Side-chain replacements in an antibody Fv directed at an Actinomycetes histidine kinase

Target, the histidine kinase or possibly one domain of it: MPVRLDVEVTARPSAGVEAVAYFVVSESLTNIAKHARATCAEVSVRTVGGLLSIRVVDDGVGGAGEKHGSGLRGLRQRVAAVDGVLTLDSPVGRGTSIEVELPCE

Starting Fv, numbered sequentially along each chain: VH: QVQLQQSGAELMKPGASVKISCKATGYSFFGYIIAWVKQRPGHGLEWIGEILPGSGKTNYNEKFKGKATFTADTSSNTAYMQLSSLTSEDSAVYYCARLFNPSSYEHYWGQGTTLTVSS VL: DIQMTQTTSSLSASLGDRVTISCRASQDIEDKLNWYQQKPDGTVKLLIYYATRLASGVPSRFSGSGSGTDYSLTISNLEQEDIATYFCQQLYELPLTFGGGTKLEIK

In silico complex, binder last:
Amino acid sequence: MPVRLDVEVTARPSAGVEAVAYFVVSESLTNIAKHARATCAEVSVRTVGGLLSIRVVDDGVGGAGEKHGSGLRGLRQRVAAVDGVLTLDSPVGRGTSIEVELPCE
Amino acid sequence: QVQLQQSGAELMKPGASVKISCKATGYSFFGYIIAWVKQRPGHGLEWIGEILPGSGKTNYNEKFKGKATFTADTSSNTAYMQLSSLTSEDSAVYYCARLFNPSSYEHYWGQGTTLTVSS
Amino acid sequence: DIQMTQTTSSLSASLGDRVTISCRASQDIEDKLNWYQQKPDGTVKLLIYYATRLASGVPSRFSGSGSGTDYSLTISNLEQEDIATYFCQQLYELPLTFGGGTKLEIK
Repeated sequence: MPVRLDVEVTARPSAGVEAVAYFVVSESLTNIAKHARATCAEVSVRTVGGLLSIRVVDDGVGGAGEKHGSGLRGLRQRVAAVDGVLTLDSPVGRGTSIEVELPCE
Repeated sequence: QVQLQQSGAELMKPGASVKISCKATGYSFFGYIIAWVKQRPGHGLEWIGEILPGSGKTNYNEKFKGKATFTADTSSNTAYMQLSSLTSEDSAVYYCARLFNPSSYEHYWGQGTTLTVSS
Repeated sequence: DIQMTQTTSSLSASLGDRVTISCRASQDIEDKLNWYQQKPDGTVKLLIYYATRLASGVPSRFSGSGSGTDYSLTISNLEQEDIATYFCQQLYELPLTFGGGTKLEIK
């Protein structure tokens, strides 16, 4: 499965934020590989207004979430631990979009 | 700042085709779904469908299959909707939108494009 | 397809009032519901996402509530700028669908 990458980071975040960012991308791609039946995925990482914005999008079957994604609760907890926000958008019939915003400091 | 700037109003004859553009600035066009929405008086808002610009993947409301066709040009950060075989029922205001992805700081609809189809 | 119903198509209220706009889904949508404001000039803005979460930059006098099939948008302390039409939308499954809208006017 091809993964497209778009990275535009203008300021290096803290080591703790970097570790959470890596975990977000790694876990999201693992979930896509296991569950999505996607033909491709896109990962973007950008600095926006003092936040590190991470977005992982696939074109799979959708419907991901609390039903079968116990790892998504762990992901949300790690993001919250650094005062980040995680949003999941996965309506049935569309692929899954996960977006995480982390403070850079 | 996220902006979705749509092409201007169109006056068209029945049977023609029209292509409405939606130029995105201020974010990664590649990774965000662009939706298209129709608004007519008395019919409310209707989701026509959407495109993910990076993959080109589309989803259409079944009601609009065969009427609407979506494309995206990532080199110009512009999404397009083509409406074919125009009838008076296609007269409406059409919006492109990022229909909510809450981790983005801002959520935008384009300003709307008025299409008038008259004989 | 999931039908979204806003039974009140128009509503008049006075400045400073509290108003509530209702939205009913034809099935459980698991709080995957947005509220939008459309100003008279056609400008559309997200107010509430996931039924209860306030969108960035939206005044705290707006709030969302509900679950399952029944959802509400409440506007406390109405201001002149709140003259608009309000739409709910489900994001539970494709096709995405909107309520018919509730037009709010100030007496």

All structures and changes in binding below were computed, not measured.

Mutant 1. Heavy-chain E50T, in CDR-H2, was read as a probable loss of affinity relative to the incumbent, the best design so far. Glu50 had formed a salt bridge with target Arg94, which short, neutral threonine cannot reproduce. The mutant could not be placed reliably on the target, and Glu50 was kept.

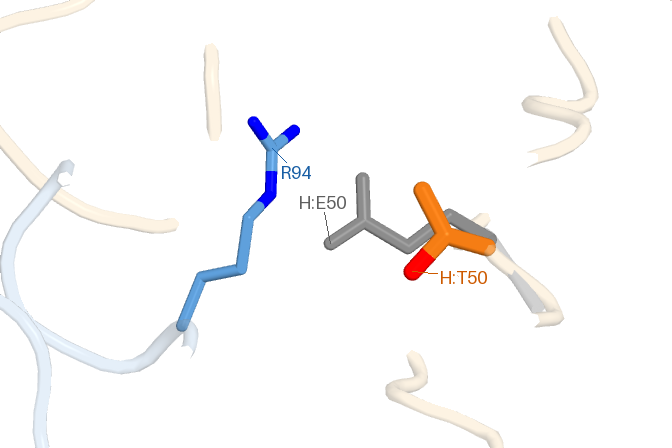
Heavy-chain E50T near target Arg94, overlaid on the incumbent's pose, with the old side chain gray, the new one orange and target residues blue. Here and below, any dashes link polar atoms that lie close in one sampled model; the text follows the consensus of the predictions, so the two can differ.

Mutant 2. Carrying heavy-chain P102S, in CDR-H3, the binder was predicted to attach more firmly. Proline had rested against target Thr87, whereas serine reached Asp89 as well. Heavy-chain Leu99 and Asn101 gained backbone hydrogen bonds to target Arg94 and Asp89, respectively, although Ser103 stopped packing against target Glu101. Removing the proline ring may have let the loop settle. This mutant became the incumbent.

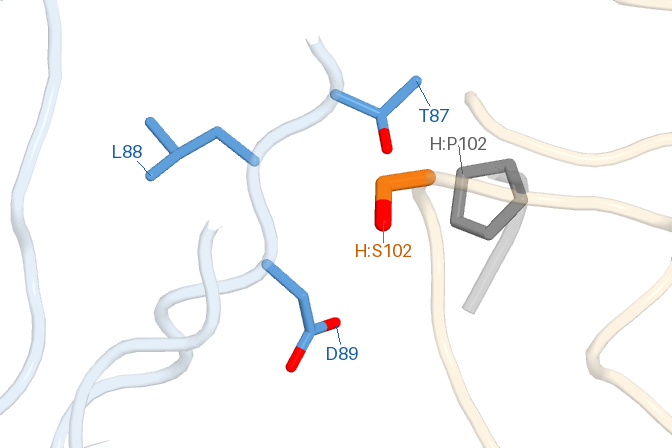
Heavy-chain P102S with target Thr87, Leu88 and Asp89, the old binder overlaid on the new pose.

Mutant 3. With heavy-chain F100Y made in CDR-H3, the binder was expected to bind better. Phenylalanine had lain against target Arg55 and Asp89. Tyrosine kept the Asp89 contact and hydrogen-bonded to Arg55, suggesting that a hydroxyl suited this charged patch. Heavy-chain Asn59 also gained a hydrogen bond to the target Gly93 backbone, and Tyr105 met target Glu99. The replacement was retained.

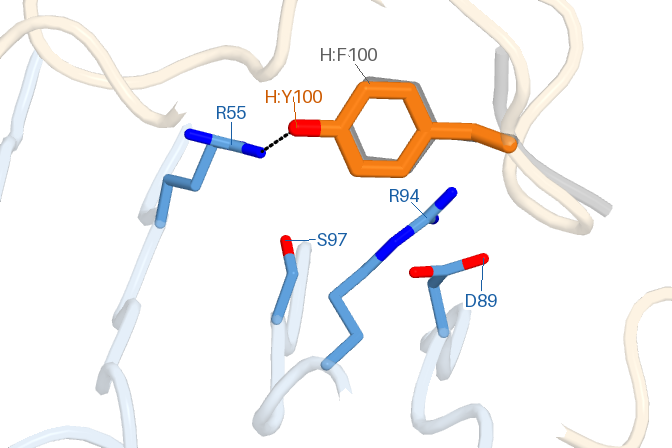
Heavy-chain F100Y with target Arg55, Asp89, Arg94 and Ser97.

Mutant 4. For heavy-chain Y100W, predicted affinity worsened greatly. Tryptophan touched target Arg55, Val57, Asp89, Arg94 and Ser97 but lacked the hydrogen bond to Arg55, and heavy-chain Tyr105 lost target Glu99. Broader contact apparently did not compensate for a poorer fit among polar groups. Tyr100 stayed.

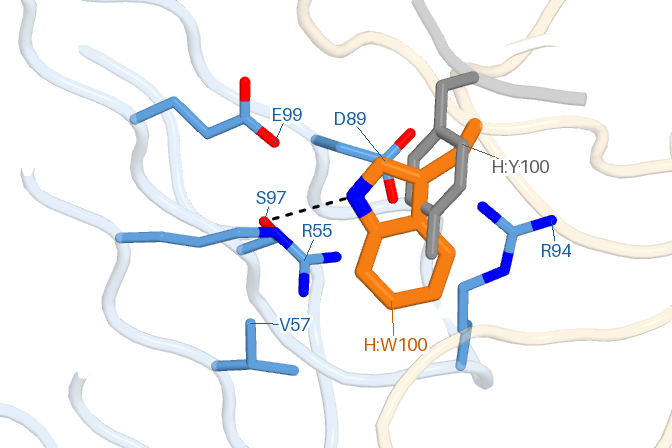
Heavy-chain Y100W with target Arg55, Val57, Asp89, Arg94, Ser97 and Glu99.

Mutant 5. Heavy-chain S103L, in CDR-H3, was read as a probable large loss of affinity and set aside. Serine had only grazed target Thr87 and Glu99, and leucine yielded no dependable pose. Such light contacts did not explain the loss, though the loop may need a small or polar residue here.

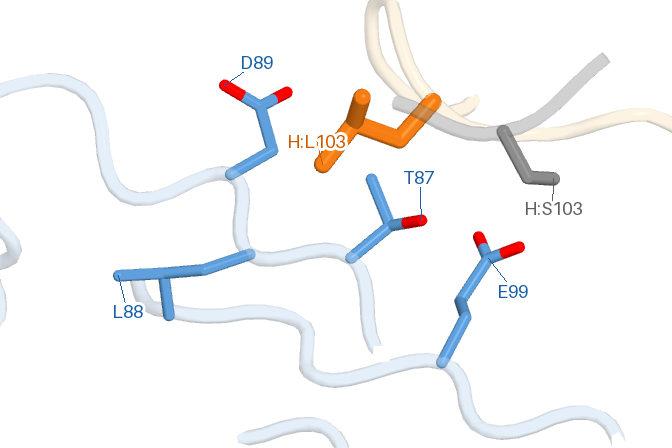
Heavy-chain S103L with target Thr87, Leu88, Asp89 and Glu99.

Mutant 6. Carrying heavy-chain S55D and S102A, the binder was predicted to attach far less firmly, and its placement was uncertain. Ser55, in CDR-H2, had brushed target Cys40 and Asp59, while Ser102 had lain against target Thr87. A new carboxylate beside Asp59 could have been repelled, but the pairing left the cause unresolved. The incumbent stood.

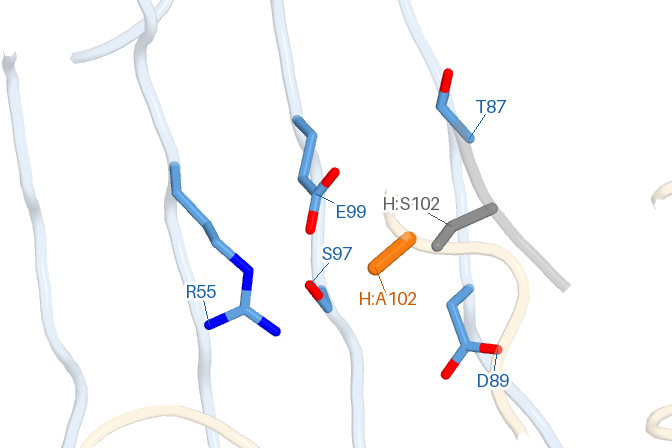
Heavy-chain S102A near target Thr87, Asp89 and Glu99, overlaid on the incumbent's pose.

Mutant 7. With light-chain E30N made in CDR-L1, the binder was expected to bind about equally well. Glutamate had formed a salt bridge with target Lys67, whereas asparagine found no lasting partner. Heavy-chain Lys57 also lost its hydrogen bond to the target Asp59 backbone. The bridge evidently added little, as is common for solvent-exposed ion pairs. The replacement was not adopted.

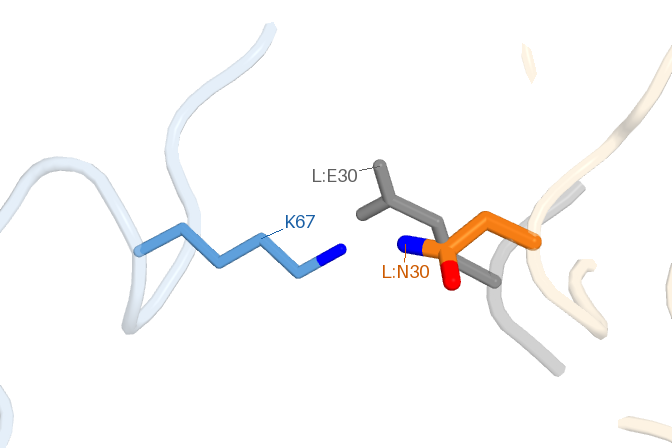
Light-chain E30N with target Lys67.

Mutant 8. For heavy-chain E50F, predicted affinity worsened sharply, and no credible pose emerged. Like threonine, phenylalanine removed the charge paired with target Arg94. That both a small polar residue and a large aromatic one fared poorly pointed to a need for the carboxylate. Glu50 remained.

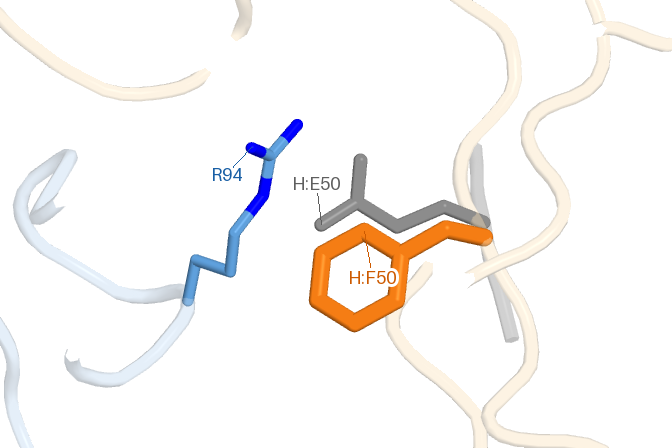
Heavy-chain E50F near target Arg94, overlaid on the incumbent's pose.

Mutant 9. Light-chain L91I, in CDR-L3, was read as a probable large loss of affinity and discarded. Leucine had made only glancing contact with target Asp89 and Pro91, too little to explain why the mutant could not be placed reliably. Branching nearer the backbone may have disturbed the loop, in which neighboring Tyr92 and Leu94 hydrogen-bonded to target Val92.

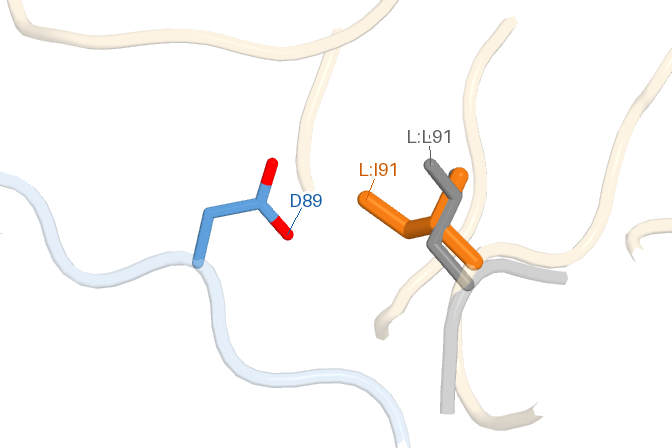
Light-chain L91I with target Asp89.

Mutant 10. Carrying heavy-chain Y105S, in CDR-H3, the binder was predicted to attach about as firmly as the incumbent. Tyrosine had hydrogen-bonded to target Ser53 and Glu101 and leaned on Glu99 and Glu101, while serine made no persistent contact. Those interactions may have barely repaid the cost of displacing water. Tyr105 was left in place.

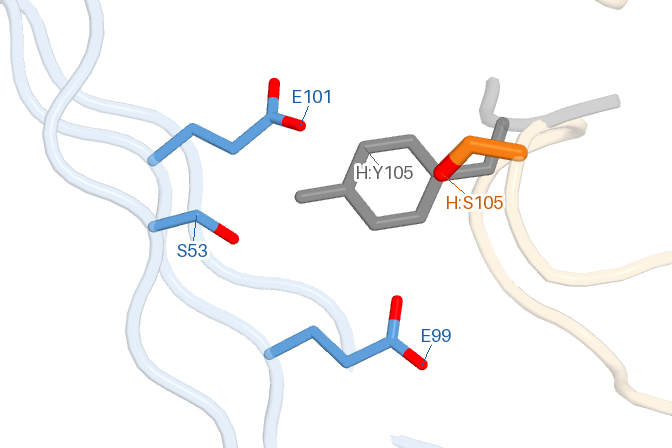
Heavy-chain Y105S with target Ser53, Glu99 and Glu101.

Mutant 11. With heavy-chain G31R made in CDR-H1, the binder was expected to bind much worse. Arginine preserved glycine's backbone hydrogen bond to target Arg55 and reached target Ser44. However, heavy-chain Lys57 lost its bond to the target Asp59 backbone, and Tyr105 lost target Glu99. Added bulk, perhaps aggravated by positive charge near Arg55, may have shifted the binder. Gly31 was kept.

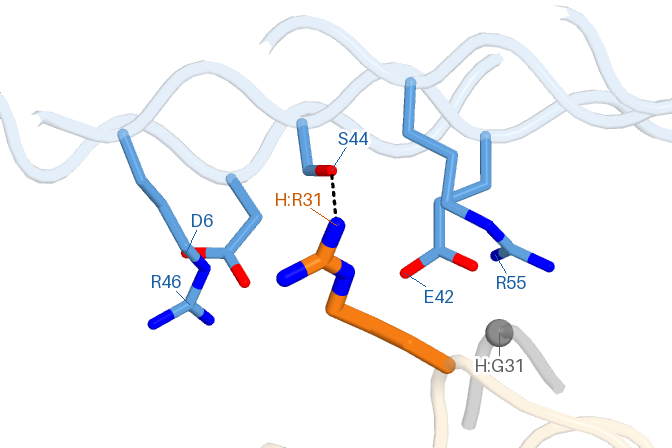
Heavy-chain G31R with target Asp6, Glu42, Ser44, Arg46 and Arg55.

Mutant 12. For heavy-chain L52F, in CDR-H2, predicted affinity improved. Leucine had scarcely reached target Val57 and Asp59, whereas the ring lay against Cys40, Val57, Asp58 and Asp59, probably filling spare room. Heavy-chain Ser28 gained a hydrogen bond to target Glu42, and Phe30 met target Cys40 and Glu42. Heavy-chain Tyr105 lost target Glu99, and light-chain Glu93 lost target Val92. This mutant became the incumbent.

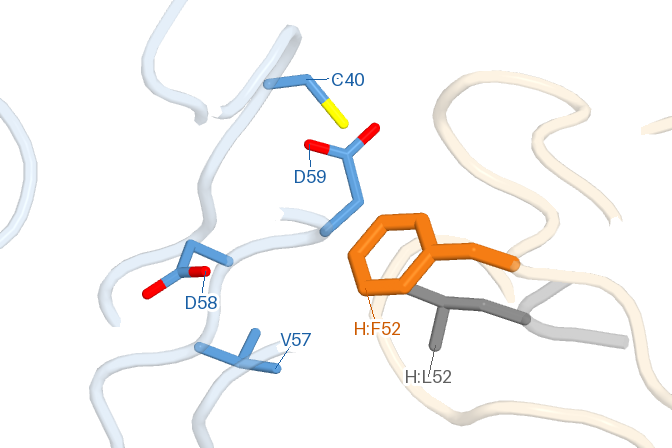
Heavy-chain L52F with target Cys40, Val57, Asp58 and Asp59.

Mutant 13. Heavy-chain K57Y, in CDR-H2, was read as a probable large loss of affinity, with no trustworthy pose. Lysine had lain along target Asp59 and hydrogen-bonded to the backbone of Asp59 and Gly60. A flexible, positive side chain presumably suited this acidic loop better than a rigid, neutral ring. Lys57 stayed.

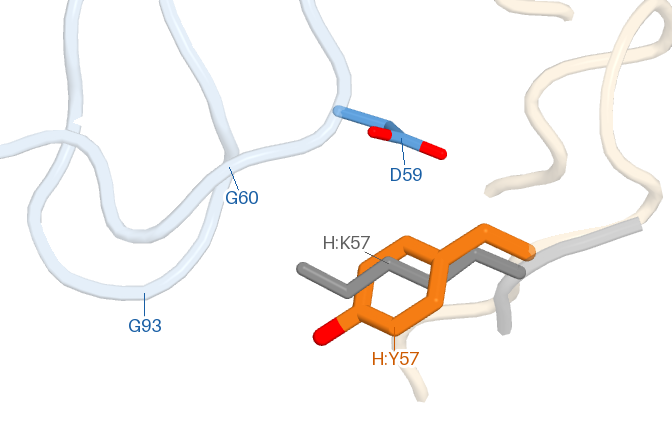
Heavy-chain K57Y with target Asp59, Gly60 and Gly93.

Mutant 14. Carrying heavy-chain I33W, in CDR-H1, the binder was predicted to attach with much the same firmness. Isoleucine had rested on target Arg94, and tryptophan touched Asp59 too. The site seemed to tolerate extra bulk without rewarding it, and the incumbent was unchanged.

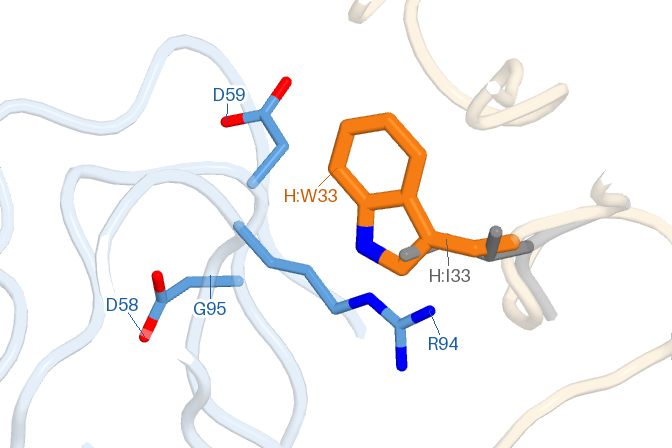
Heavy-chain I33W with target Asp58, Asp59, Arg94 and Gly95.

Mutant 15. With heavy-chain G31S made, the binder was expected to bind worse. Serine kept the backbone bond to target Arg55 and added a hydrogen bond to target Glu42, but heavy-chain Ser28 lost its own bond to Glu42. Heavy-chain Phe30 and Phe52 both left target Cys40, although Phe52 gained target Arg94 and light-chain Glu93 regained target Val92. Together with G31R, this suggested that even a small side chain here unsettled the fit. Gly31 remained.

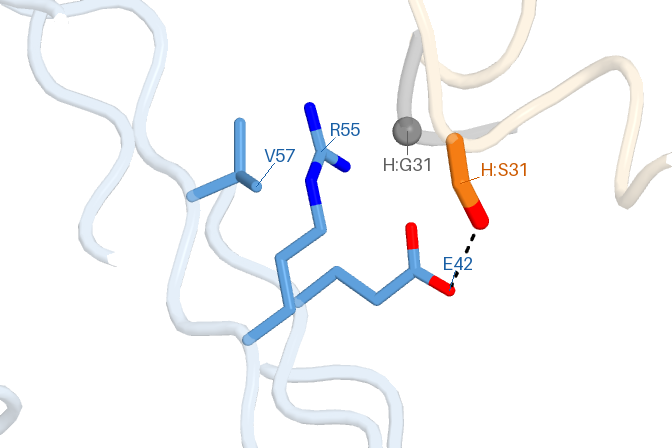
Heavy-chain G31S with target Glu42, Arg55 and Val57.

Mutant 16. For heavy-chain S102A with S104L, both in CDR-H3, predicted affinity improved. Ser102 had packed against target Thr87, whereas alanine only skimmed Thr87, Leu88, Asp89 and Glu99. Ser104 had lacked a steady partner, but leucine spread across target Thr87, Glu99, Val100 and Glu101. Light-chain Glu93 also regained target Val92. Burial of the leucine was a plausible contributor, though neither replacement was tested alone. Both were retained, and the tolerance of Ala102 here cast suspicion on S55D in mutant 6.

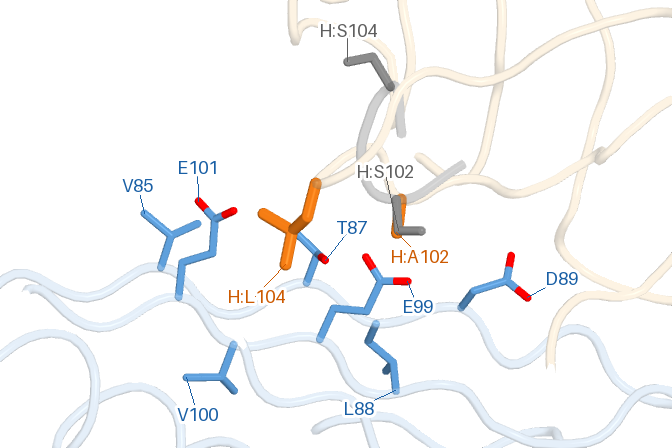
Heavy-chain S102A and S104L with target Val85, Thr87, Leu88, Asp89, Glu99, Val100 and Glu101.

Mutant 16 was the best design overall, with a confidently modelled interface and predicted binding far better than at the start. It carried heavy-chain L52F, F100Y, P102A (by way of serine) and S104L.

Final Fv: VH: QVQLQQSGAELMKPGASVKISCKATGYSFFGYIIAWVKQRPGHGLEWIGEIFPGSGKTNYNEKFKGKATFTADTSSNTAYMQLSSLTSEDSAVYYCARLYNASLYEHYWGQGTTLTVSS VL: DIQMTQTTSSLSASLGDRVTISCRASQDIEDKLNWYQQKPDGTVKLLIYYATRLASGVPSRFSGSGSGTDYSLTISNLEQEDIATYFCQQLYELPLTFGGGTKLEIK

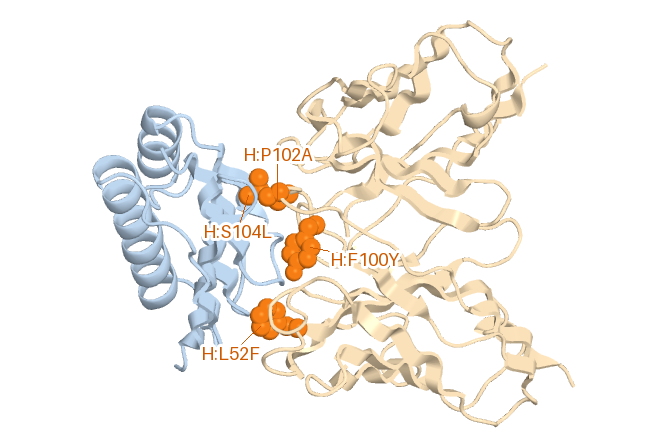
The final complex, with the target pale blue, the binder pale orange and side chains that differ from the start as orange spheres.

For this target, the predictions favored a carboxylate at heavy-chain 50 facing target Arg94, lysine at heavy-chain 57 beside target Asp59 and Gly60, and phenylalanine at heavy-chain 52 over target Val57 and Asp59. In CDR-H3 they favored tyrosine at 100 against target Asp89, although its hydrogen bond to Arg55 was absent from the final model. They also favored a small residue other than proline at 102, with alanine there accompanied by leucine at 104 across the target's Thr87 and Glu99 to Glu101. Backbone hydrogen bonds completed the interface, linking heavy-chain Gly31, Leu99 and Asn101 to target Arg55, Arg94 and Asp89, respectively, and light-chain Tyr92 and Leu94 to target Val92.

On the heavy chain, the predictions disfavored replacing Gly31, Glu50 or Lys57, tryptophan at 100, leucine at 103 and possibly aspartate at 55. On the light chain, they disfavored isoleucine at 91. The replacements tried at heavy-chain 33 and 105 and light-chain 30 made little computed difference, so gaining or losing a contact was by itself a poor guide to predicted affinity.